F192 is the residue to remember on this target. It is a bulky aromatic in a loop, with Y190, P191 and V193 close by in sequence, and a binder can settle greasy side chains against it. Around it the character changes: lysines at K200 and K202, acids at E169, E177 and E206, and a mixed patch at L180 and R184.

The target is the probable GTP-binding protein EngB, and the binder is a nanobody, a single antibody domain that makes contact mostly through three loops, CDR1 to CDR3. Everything here, both the structures and the verdicts on binding, is a computer prediction, and none of it has been tested in an assay. Residues are numbered sequentially along each chain shown, not by an antibody scheme.

Target sequence: MTATKATSDQPLFGRPWIFIRGVPSMKFLPPEGPLEIAFAGRSNVGKSSLINALVGQKGLARTSNTPGRTQELNYFVPEGYSGEGDDLPPMALVDMPGYGYAKAPKDHVDAWTKLVFDYLRGRATLKRVYLLIDSRHGIKANDEDVLTLLDKAAMSYQIVLTKTDKIKEAGVPRLIEETLEKIRKRPAAYPFVLSTSSEKDKGLKELRAAICETVGHFG

Starting nanobody: QVQLVESGGGSVQAGGSLRLSCAASGRTSSIRVMAWFRQAPGKERENVAVISRSLPNGYYAESVKGRFTISRDNAKNTVYLQMNSLKPEDTAVYYCAAQVVSSAGDGEIPVSIYWGQGTQVTVSS

Predicted starting complex, target first:
Amino acid sequence: MTATKATSDQPLFGRPWIFIRGVPSMKFLPPEGPLEIAFAGRSNVGKSSLINALVGQKGLARTSNTPGRTQELNYFVPEGYSGEGDDLPPMALVDMPGYGYAKAPKDHVDAWTKLVFDYLRGRATLKRVYLLIDSRHGIKANDEDVLTLLDKAAMSYQIVLTKTDKIKEAGVPRLIEETLEKIRKRPAAYPFVLSTSSEKDKGLKELRAAICETVGHFG
Amino acid sequence: QVQLVESGGGSVQAGGSLRLSCAASGRTSSIRVMAWFRQAPGKERENVAVISRSLPNGYYAESVKGRFTISRDNAKNTVYLQMNSLKPEDTAVYYCAAQVVSSAGDGEIPVSIYWGQGTQVTVSS
Repeated sequence: MTATKATSDQPLFGRPWIFIRGVPSMKFLPPEGPLEIAFAGRSNVGKSSLINALVGQKGLARTSNTPGRTQELNYFVPEGYSGEGDDLPPMALVDMPGYGYAKAPKDHVDAWTKLVFDYLRGRATLKRVYLLIDSRHGIKANDEDVLTLLDKAAMSYQIVLTKTDKIKEAGVPRLIEETLEKIRKRPAAYPFVLSTSSEKDKGLKELRAAICETVGHFG
Repeated sequence: QVQLVESGGGSVQAGGSLRLSCAASGRTSSIRVMAWFRQAPGKERENVAVISRSLPNGYYAESVKGRFTISRDNAKNTVYLQMNSLKPEDTAVYYCAAQVVSSAGDGEIPVSIYWGQGTQVTVSS
């Protein structure tokens, strides 16, 4: 039987993933153990859909459209580890709360900013933030504020264009170069921009490979 | 498919210069971004410089600004890294990388990153 070798190139994503906790403040973070990466993005950028497609599971990450809801970091890990001693999961995936809600109250924006900045500066096991940008709009002012926050925290990030199925195919290469131009002078920006469509299942292999390289897990 | 071959590495005294080349072959018209990375022993691979097809200026890690220059020759499908005022901490394996954005016209847009095998740079004090 030779069927499983392709999944062994990205074995982290060939297993079921589970939600382990919501983290409303740094006090509630799980103990530092596995390396982790995080996803960030504007509300409605398609973050939950991308996370679910990435791990091949429906409904694991859920969309929140309720502005009054408590802002939380949502932690996910591969299933099958006790979480104790030498049996830690190989990595964690963190779903950061969305930003840029229309009509968001100021105190919600302030709470988001505090939680996220505390996380970015204080979490030693966080290796990179994947910042999702809707291809139809490109980087907007709210995104630039988050990029500046990431740079101030000295937290490495990589841009992931989402919903590329919603723009003309011929425009994708130009959008990648235009996006790179906007981030080239930013000290924490990773120099390659990824392109994905969770609806058409495009770019996910490349995103999985980028994540595995970042956390040092191959295979 | 794209293949990248680095050359120009070697040993040099501190303060010296080297010029690295990265020759691309295959479907080179689809390359949109090229970059140099390096990895010193016991350290993570880090970006050193980046340049895109459409835009004229290279961008650099702070540790190499003013000393390194990235440039390209589109006719030769080659990217260069001119390294001046070399320091012992520049000792590393240097890798060329390329981001390819292909269009088949059938709704598929593969975006792939290709890496060279690397070339050793050693700077002695």

In the starting model, the binder's A35, F37, A97 and I113 all pack on the target's F192. Q99 packs there too, and its side chain hydrogen-bonds to the backbone of V193. At the edges, the binder's R32 pairs with E177, E44 with K127, and R45 with E213. This design is the first reference. Each variant is compared with the current reference, and replaces it only if it is predicted to bind better.

## A104D

For binding to the target, A104D is predicted to be inconsequential. Position 104 is in CDR3, where the original alanine only grazes the target's E169. The aspartate that replaces it finds no lasting partner at all. A new charge probably counts for little when nothing opposite answers it, and here the nearest acid, E169, carries the same sign. The reference stays as it was.

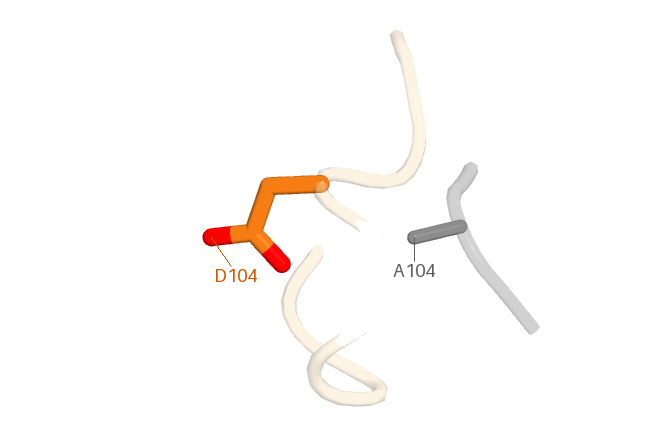
Close-up of A104D, with the old side chain in gray and the new one in orange; no target residue, which would be blue, is close enough to be drawn. These views use one predicted model apiece and draw its polar contacts as dashes; only those that persist from model to model count as bonds in the text.

## S52Y

What S52Y does to binding, according to the model, is leave it about as it is. In CDR2, S52 sits lightly near the target's E177, L180 and R184. Tyrosine reaches further and packs on L180 and R184, which looks like a gain. Elsewhere, though, the binder's S54 loses its hydrogen bonds to E177, and R32 no longer packs on P173. The new aromatic contact may simply be paid for by those losses. The reference is unchanged.

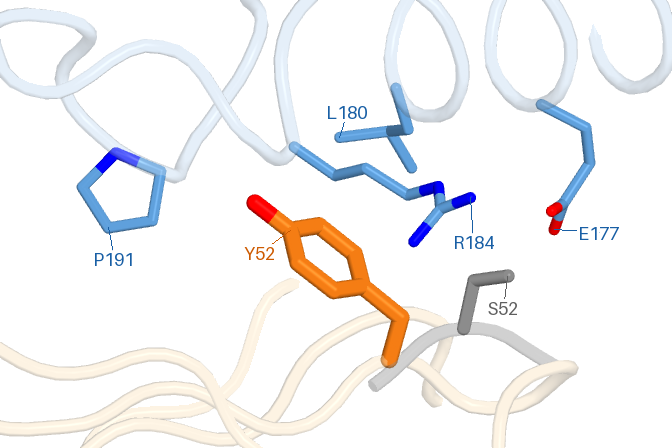
Close-up of S52Y, with the target's E177, L180, R184 and P191.

## V111T

A change is made to the binder's CDR3: V111T. The predicted outcome for binding is an improvement. Valine packs on the target's S195. Threonine, nearly the same size but with a hydroxyl, makes only loose contact with I176, V193, L194, S195 and E206. On paper that is a weaker set of contacts, so they do not explain the gain. A polar side chain may suit the neighborhood of S195 better than a purely greasy one, but that is a guess. The variant becomes the new reference, so T111 is carried forward.

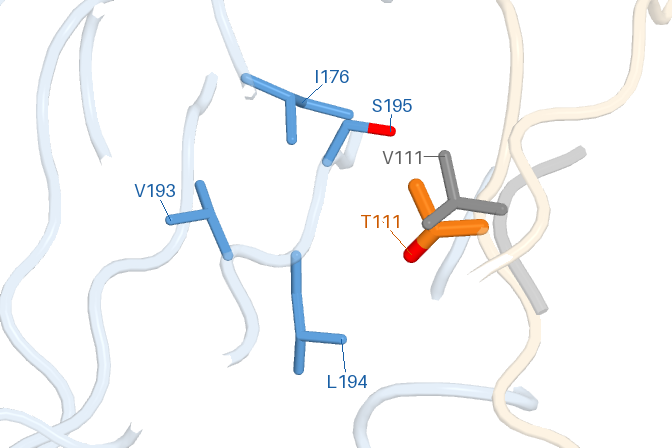
Close-up of V111T, with the target's I176, V193, L194 and S195.

## Q99N/A104D/E108Y/P110I

For binding to the target, the combination Q99N/A104D/E108Y/P110I is predicted to be beneficial. All four mutations are in CDR3. N99 keeps what Q99 had: packing on F192 and a side-chain hydrogen bond to the backbone of V193. D104 now packs on the target's K202 and forms a salt bridge with it. At 108, a glutamate that packed on K202 gives way to a tyrosine that packs on both K200 and K202. I110, like the proline before it, makes only light contact, now near S195, K202 and E206.

The existing T111 also settles in, packing on I176 and L194 and hydrogen-bonding to the backbone of S195. In exchange, R32 loses its packing on P173 and E177, though not its salt bridge with E177, and the backbone of S54 lets go of E177. The stronger hold on the lysines plausibly helps, but the mutations came together and none can be credited alone. All four join the reference.

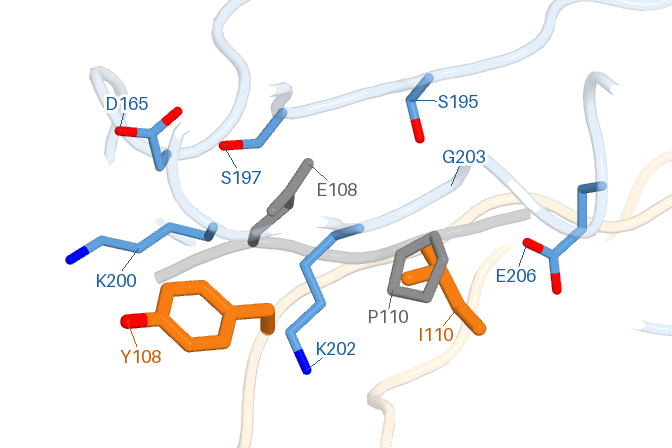
Close-up of E108Y and P110I, with target residues including S195, K200, K202 and E206.

## R32L/L55S/I109L/I110V

What R32L/L55S/I109L/I110V does to binding is, by prediction, leave it much as it is. In CDR1, R32 had a salt bridge with the target's E177; L32 packs on I176 and E177 instead. In CDR2, L55 packed on R184, while S55 hardly reaches it. In CDR3, L109 keeps the contacts of I109 with E169 and V172 and adds P173, and V110 remains a light contact. Meanwhile the binder's R53 picks up a salt bridge with E177, which may make up for the charge lost at 32. The set is not carried forward.

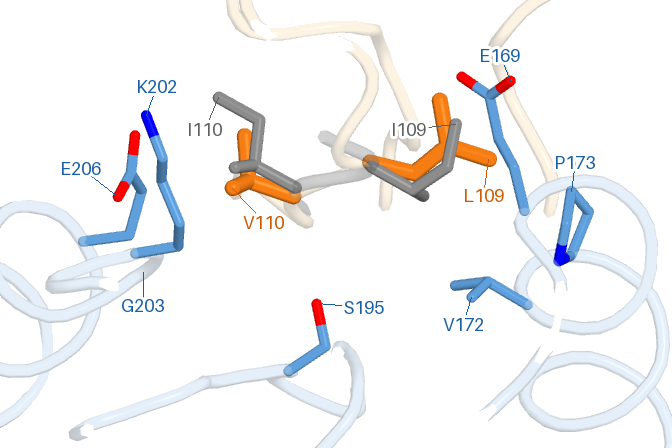
Close-up of I109L and I110V, with target residues including E169, V172, P173 and E206.

## I109V

A change is made to the binder: I109V. The predicted outcome for binding is no real change. I109, in CDR3, lies against the target's E169 and V172. Valine, slightly smaller, packs on V172 and P173 instead. One greasy side chain replaces another on a largely greasy patch, which is probably why so little shifts. The reference keeps its isoleucine.

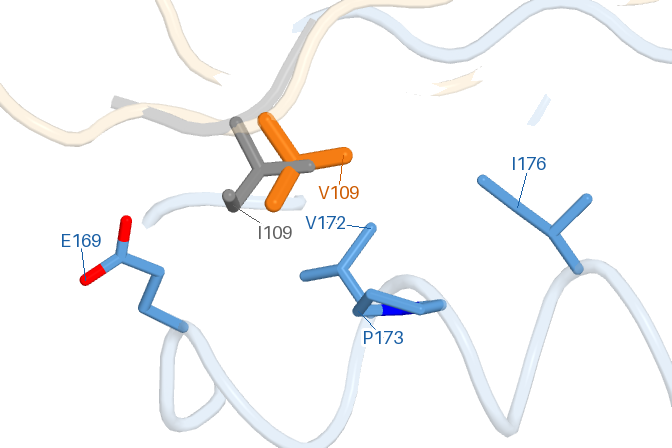
Close-up of I109V, with the target's E169, V172, P173 and I176.

## S52Y, on the current reference

For binding to the target, S52Y is now predicted to be beneficial. The mutation is the same as before, but the CDR3 around it is different. In this reference S52 has no lasting contact, and Y52 again packs on the target's L180 and R184. This time I110 also gains packing on K202 and E206, while D104 gives up its packing on K202 but not its salt bridge.

The earlier attempt cost S54 its hydrogen bonds to E177. Here the backbone one was already gone from the reference, so the tyrosine may have had less to lose. Y52 is carried forward in a new reference.

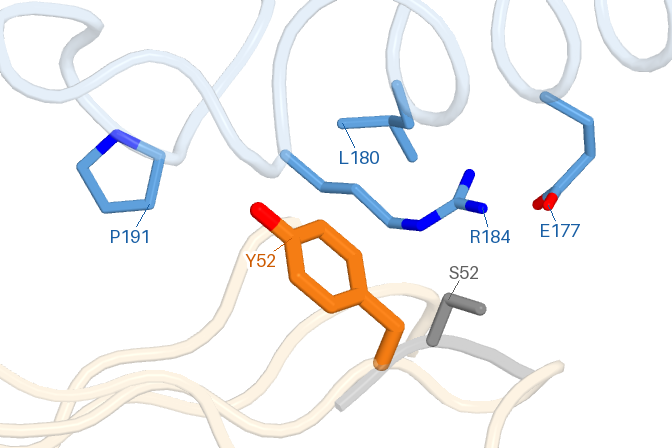
Close-up of S52Y in the updated design, with the target's E177, L180, R184 and P191.

## R32Y

What R32Y does to binding is, in the model, leave it about as it is. The CDR1 arginine has a salt bridge with the target's E177. Tyrosine cannot form one, but it packs on E177 and L180. As in the earlier combination with R32L, the binder's R53 forms a salt bridge with E177 once R32 is gone. That substitute charge may explain why the loss is tolerated. R32 stays in the reference.

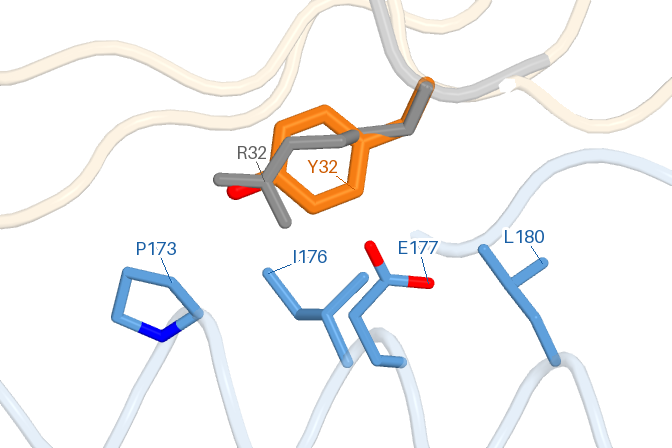
Close-up of R32Y, with the target's P173, I176, E177 and L180.

## S112Y

A change is made to the binder: S112Y. The predicted outcome for binding is a large decline. S112 is near the end of CDR3, where it lightly touches the target's E206. With tyrosine there, the model no longer settles on a reliable placement of the binder, so there are no new contacts to read. The likeliest reason is size: a small side chain becomes a bulky one in a spot that may have no room for it. The reference keeps S112.

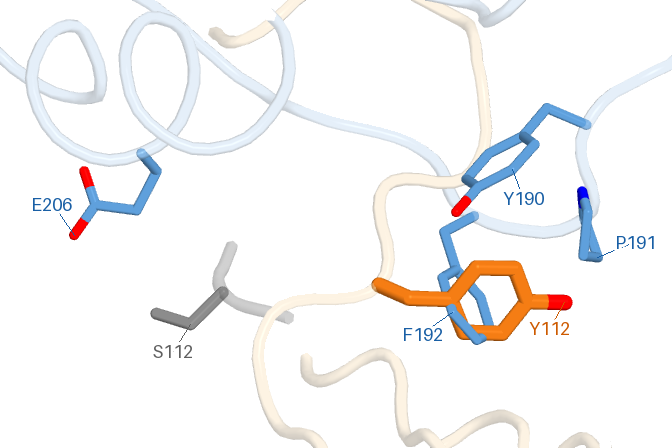
Close-up of S112Y laid onto the earlier design's pose, with the target's Y190, P191, F192 and E206.

## I110V

For binding to the target, I110V is predicted to be inconsequential. In the current reference, this CDR3 isoleucine packs on the target's K202 and E206. Valine keeps the packing on E206 and loses that on K202. The two side chains are both nonpolar and differ little in size, so a small effect is unsurprising. I110 remains.

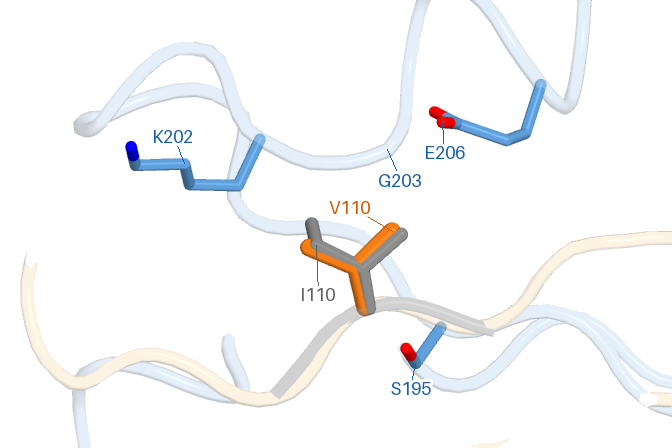
Close-up of I110V, with the target's S195, K202, G203 and E206.

## R32H/A97V/A98D/N99V

What R32H/A97V/A98D/N99V does to binding is, by prediction, weaken it badly. R32 is in CDR1 and the other three positions are at the start of CDR3. Before the change, R32 pairs with the target's E177, A97 packs on F192, A98 grazes F192, and N99 both packs on F192 and hydrogen-bonds to the backbone of V193. Afterward the model finds no dependable pose.

Valine at 99 has no side-chain group for that hydrogen bond, and an aspartate at 98 puts a charge beside an aromatic ring; either could hurt. Since the mutations were made together, the blame cannot be divided. The reference stands.

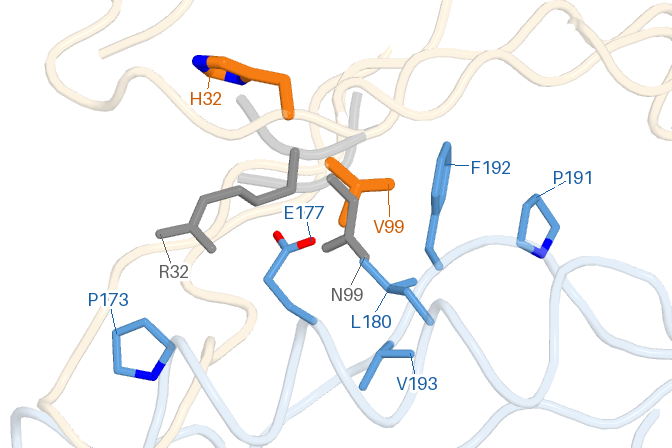
Close-up of R32H and N99V laid onto the earlier design's pose, with target residues including E177, F192 and V193.

## Y108R

A change is made to the binder: Y108R. The predicted outcome for binding is no real change. In CDR3, Y108 packs on the target's K200 and K202. Arginine turns to different neighbors, packing on D165 and forming salt bridges with E169 and E199. The target has acids and lysines within reach of this position, so one set of partners may roughly replace the other. Y108 is kept.

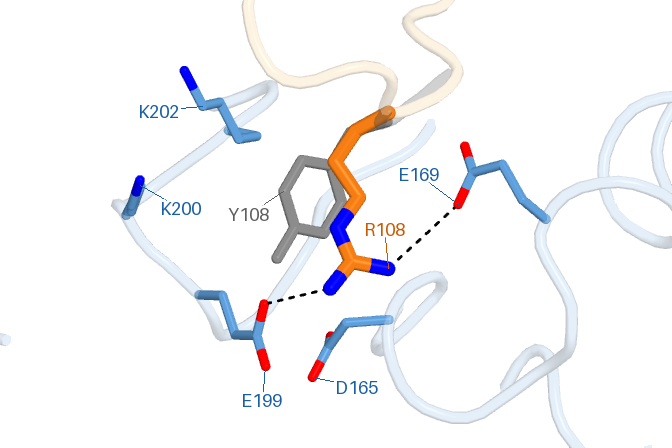
Close-up of Y108R, with the target's D165, E169, E199, K200 and K202.

## I109Y

For binding to the target, I109Y is predicted to be inconsequential. I109 packs on the target's E169, V172 and P173, and the much larger tyrosine packs on the same three. With the contacts preserved, a similar result is what one would expect. The isoleucine stays in the reference.

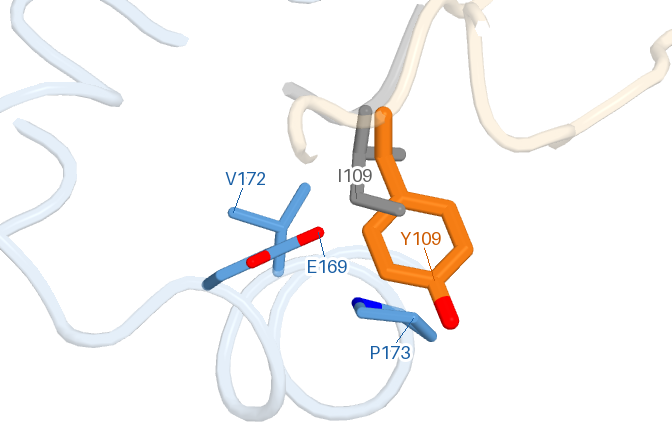
Close-up of I109Y, with the target's E169, V172 and P173.

## Y59R

What Y59R does to binding is, in the model, leave it about as it is. Y59, in CDR2, hydrogen-bonds to the target's R184 and packs on R184 and K185. Arginine gives up that packing, and its side chain hydrogen-bonds to the backbone of R184, R186 and A189. The new hydrogen bonds may offset the lost packing, even though a positive charge has been added to a positively charged stretch. Y59 remains.

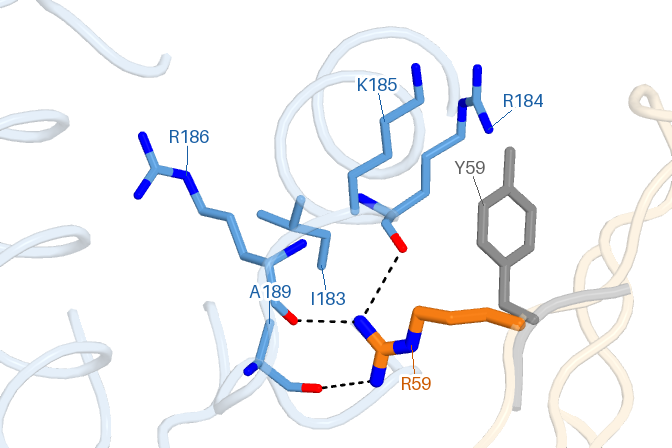
Close-up of Y59R, with the target's I183, R184, K185, R186 and A189.

## D106A

A change is made to the binder: D106A. The predicted outcome for binding is no real change. D106, in CDR3, has a salt bridge with the target's K202, and alanine leaves the position without any lasting contact. D104 also pairs with K202 in the reference, so the second acid may be partly redundant. D106 is retained.

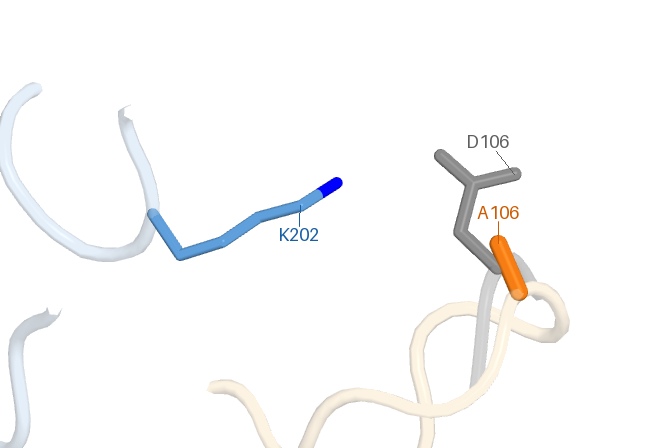
Close-up of D106A, with the target's K202.

## Y108D

For binding to the target, Y108D is predicted to be inconsequential. The tyrosine's packing on the target's K200 and K202 is replaced by salt bridges to both lysines, with some packing on K202 and E169. The aspartate also sits close to E169, which has the same charge, and that repulsion may cancel what the salt bridges bring. The reference keeps Y108.

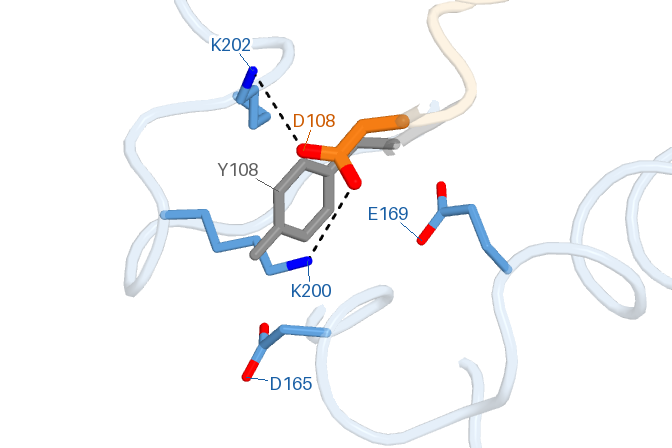
Close-up of Y108D, with the target's D165, E169, K200 and K202.

## Y108N

What Y108N does to binding is, by prediction, leave it about as it is. Asparagine, smaller and uncharged, packs only on the target's K202. Nearby, D106 loses its salt bridge with K202 and I110 its packing on E206. The contacts look poorer, yet the prediction barely moves, and they do not explain why. Y108 stays.

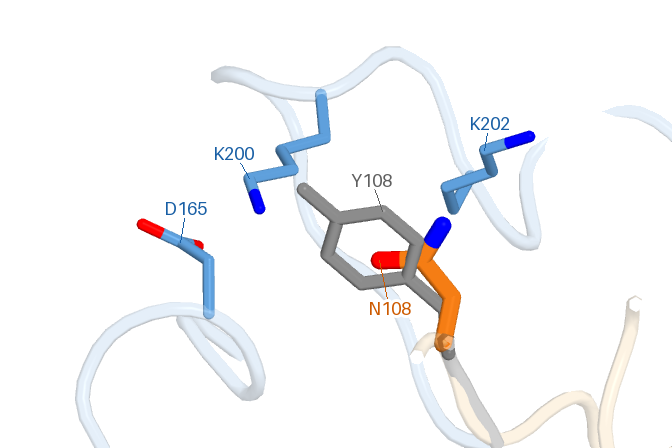
Close-up of Y108N, with the target's D165, K200 and K202.

## The best design

The overall best is the reference set by the second S52Y variant. It carries S52Y, Q99N, A104D, E108Y, P110I and V111T, and it is predicted to bind far better than the starting nanobody.

Final nanobody: QVQLVESGGGSVQAGGSLRLSCAASGRTSSIRVMAWFRQAPGKERENVAVIYRSLPNGYYAESVKGRFTISRDNAKNTVYLQMNSLKPEDTAVYYCAANVVSSDGDGYIITSIYWGQGTQVTVSS

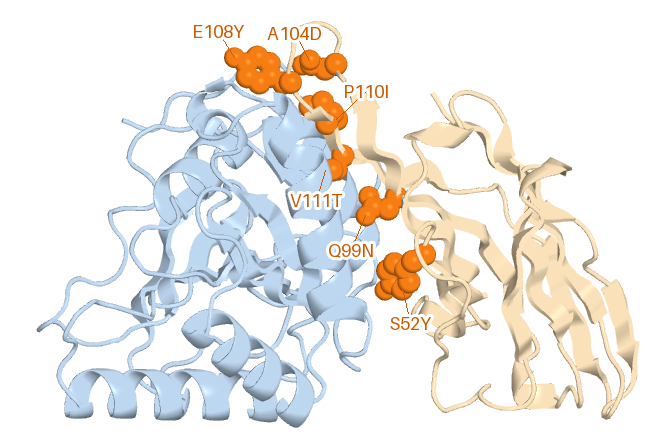
The whole final complex, with the target in pale blue, the binder in pale orange, and the side chains that differ from the start shown as orange spheres.

## What this target wants from a binder

The center of the interface is F192 with its neighbor P191. The predictions favor compact or nonpolar binder side chains here: V33, A35, F37, A97 and I113 on F192, and N47 and V50 on P191. Most of these were never varied, so their importance is read from the contacts alone. Position 99 does best on present evidence with a side chain that can both pack on F192 and hydrogen-bond to the backbone of V193. Glutamine and asparagine both do so, while valine appears only in a combination that fails.

Beside the center, position 111 favors threonine over valine, and in the final model T111 packs on I176 and L194 and hydrogen-bonds to S195. Position 52 favors a tyrosine against L180 and R184, but the benefit shows only in the later CDR3 background. A mutation that does nothing in one design can deserve a second try in another.

The lysines K200 and K202 invite acids and aromatics. D104 finds K202 only once the rest of the loop has changed, and D106 appears dispensable beside it. Position 108 is forgiving: tyrosine, arginine, aspartate and asparagine are all predicted to perform alike. So is 109, which accepts isoleucine, valine and tyrosine against V172 and P173, and leucine within a combination. At 110, valine does about as well as isoleucine.

At the rim, R32 pairs with E177, but tyrosine serves equally well, perhaps because R53 can take over the charge. Y59 can likewise become arginine. E44 with K127 and R45 with E213 are sensible charge pairs to keep, though neither was tested.

The clearest thing to avoid is bulk at position 112, where tyrosine costs the design its predicted pose. Be wary, too, of changing several residues at once where CDR3 meets F192, especially if that adds a charge at 98 or removes the hydrogen-bonding side chain at 99. Which of those changes does the damage remains open.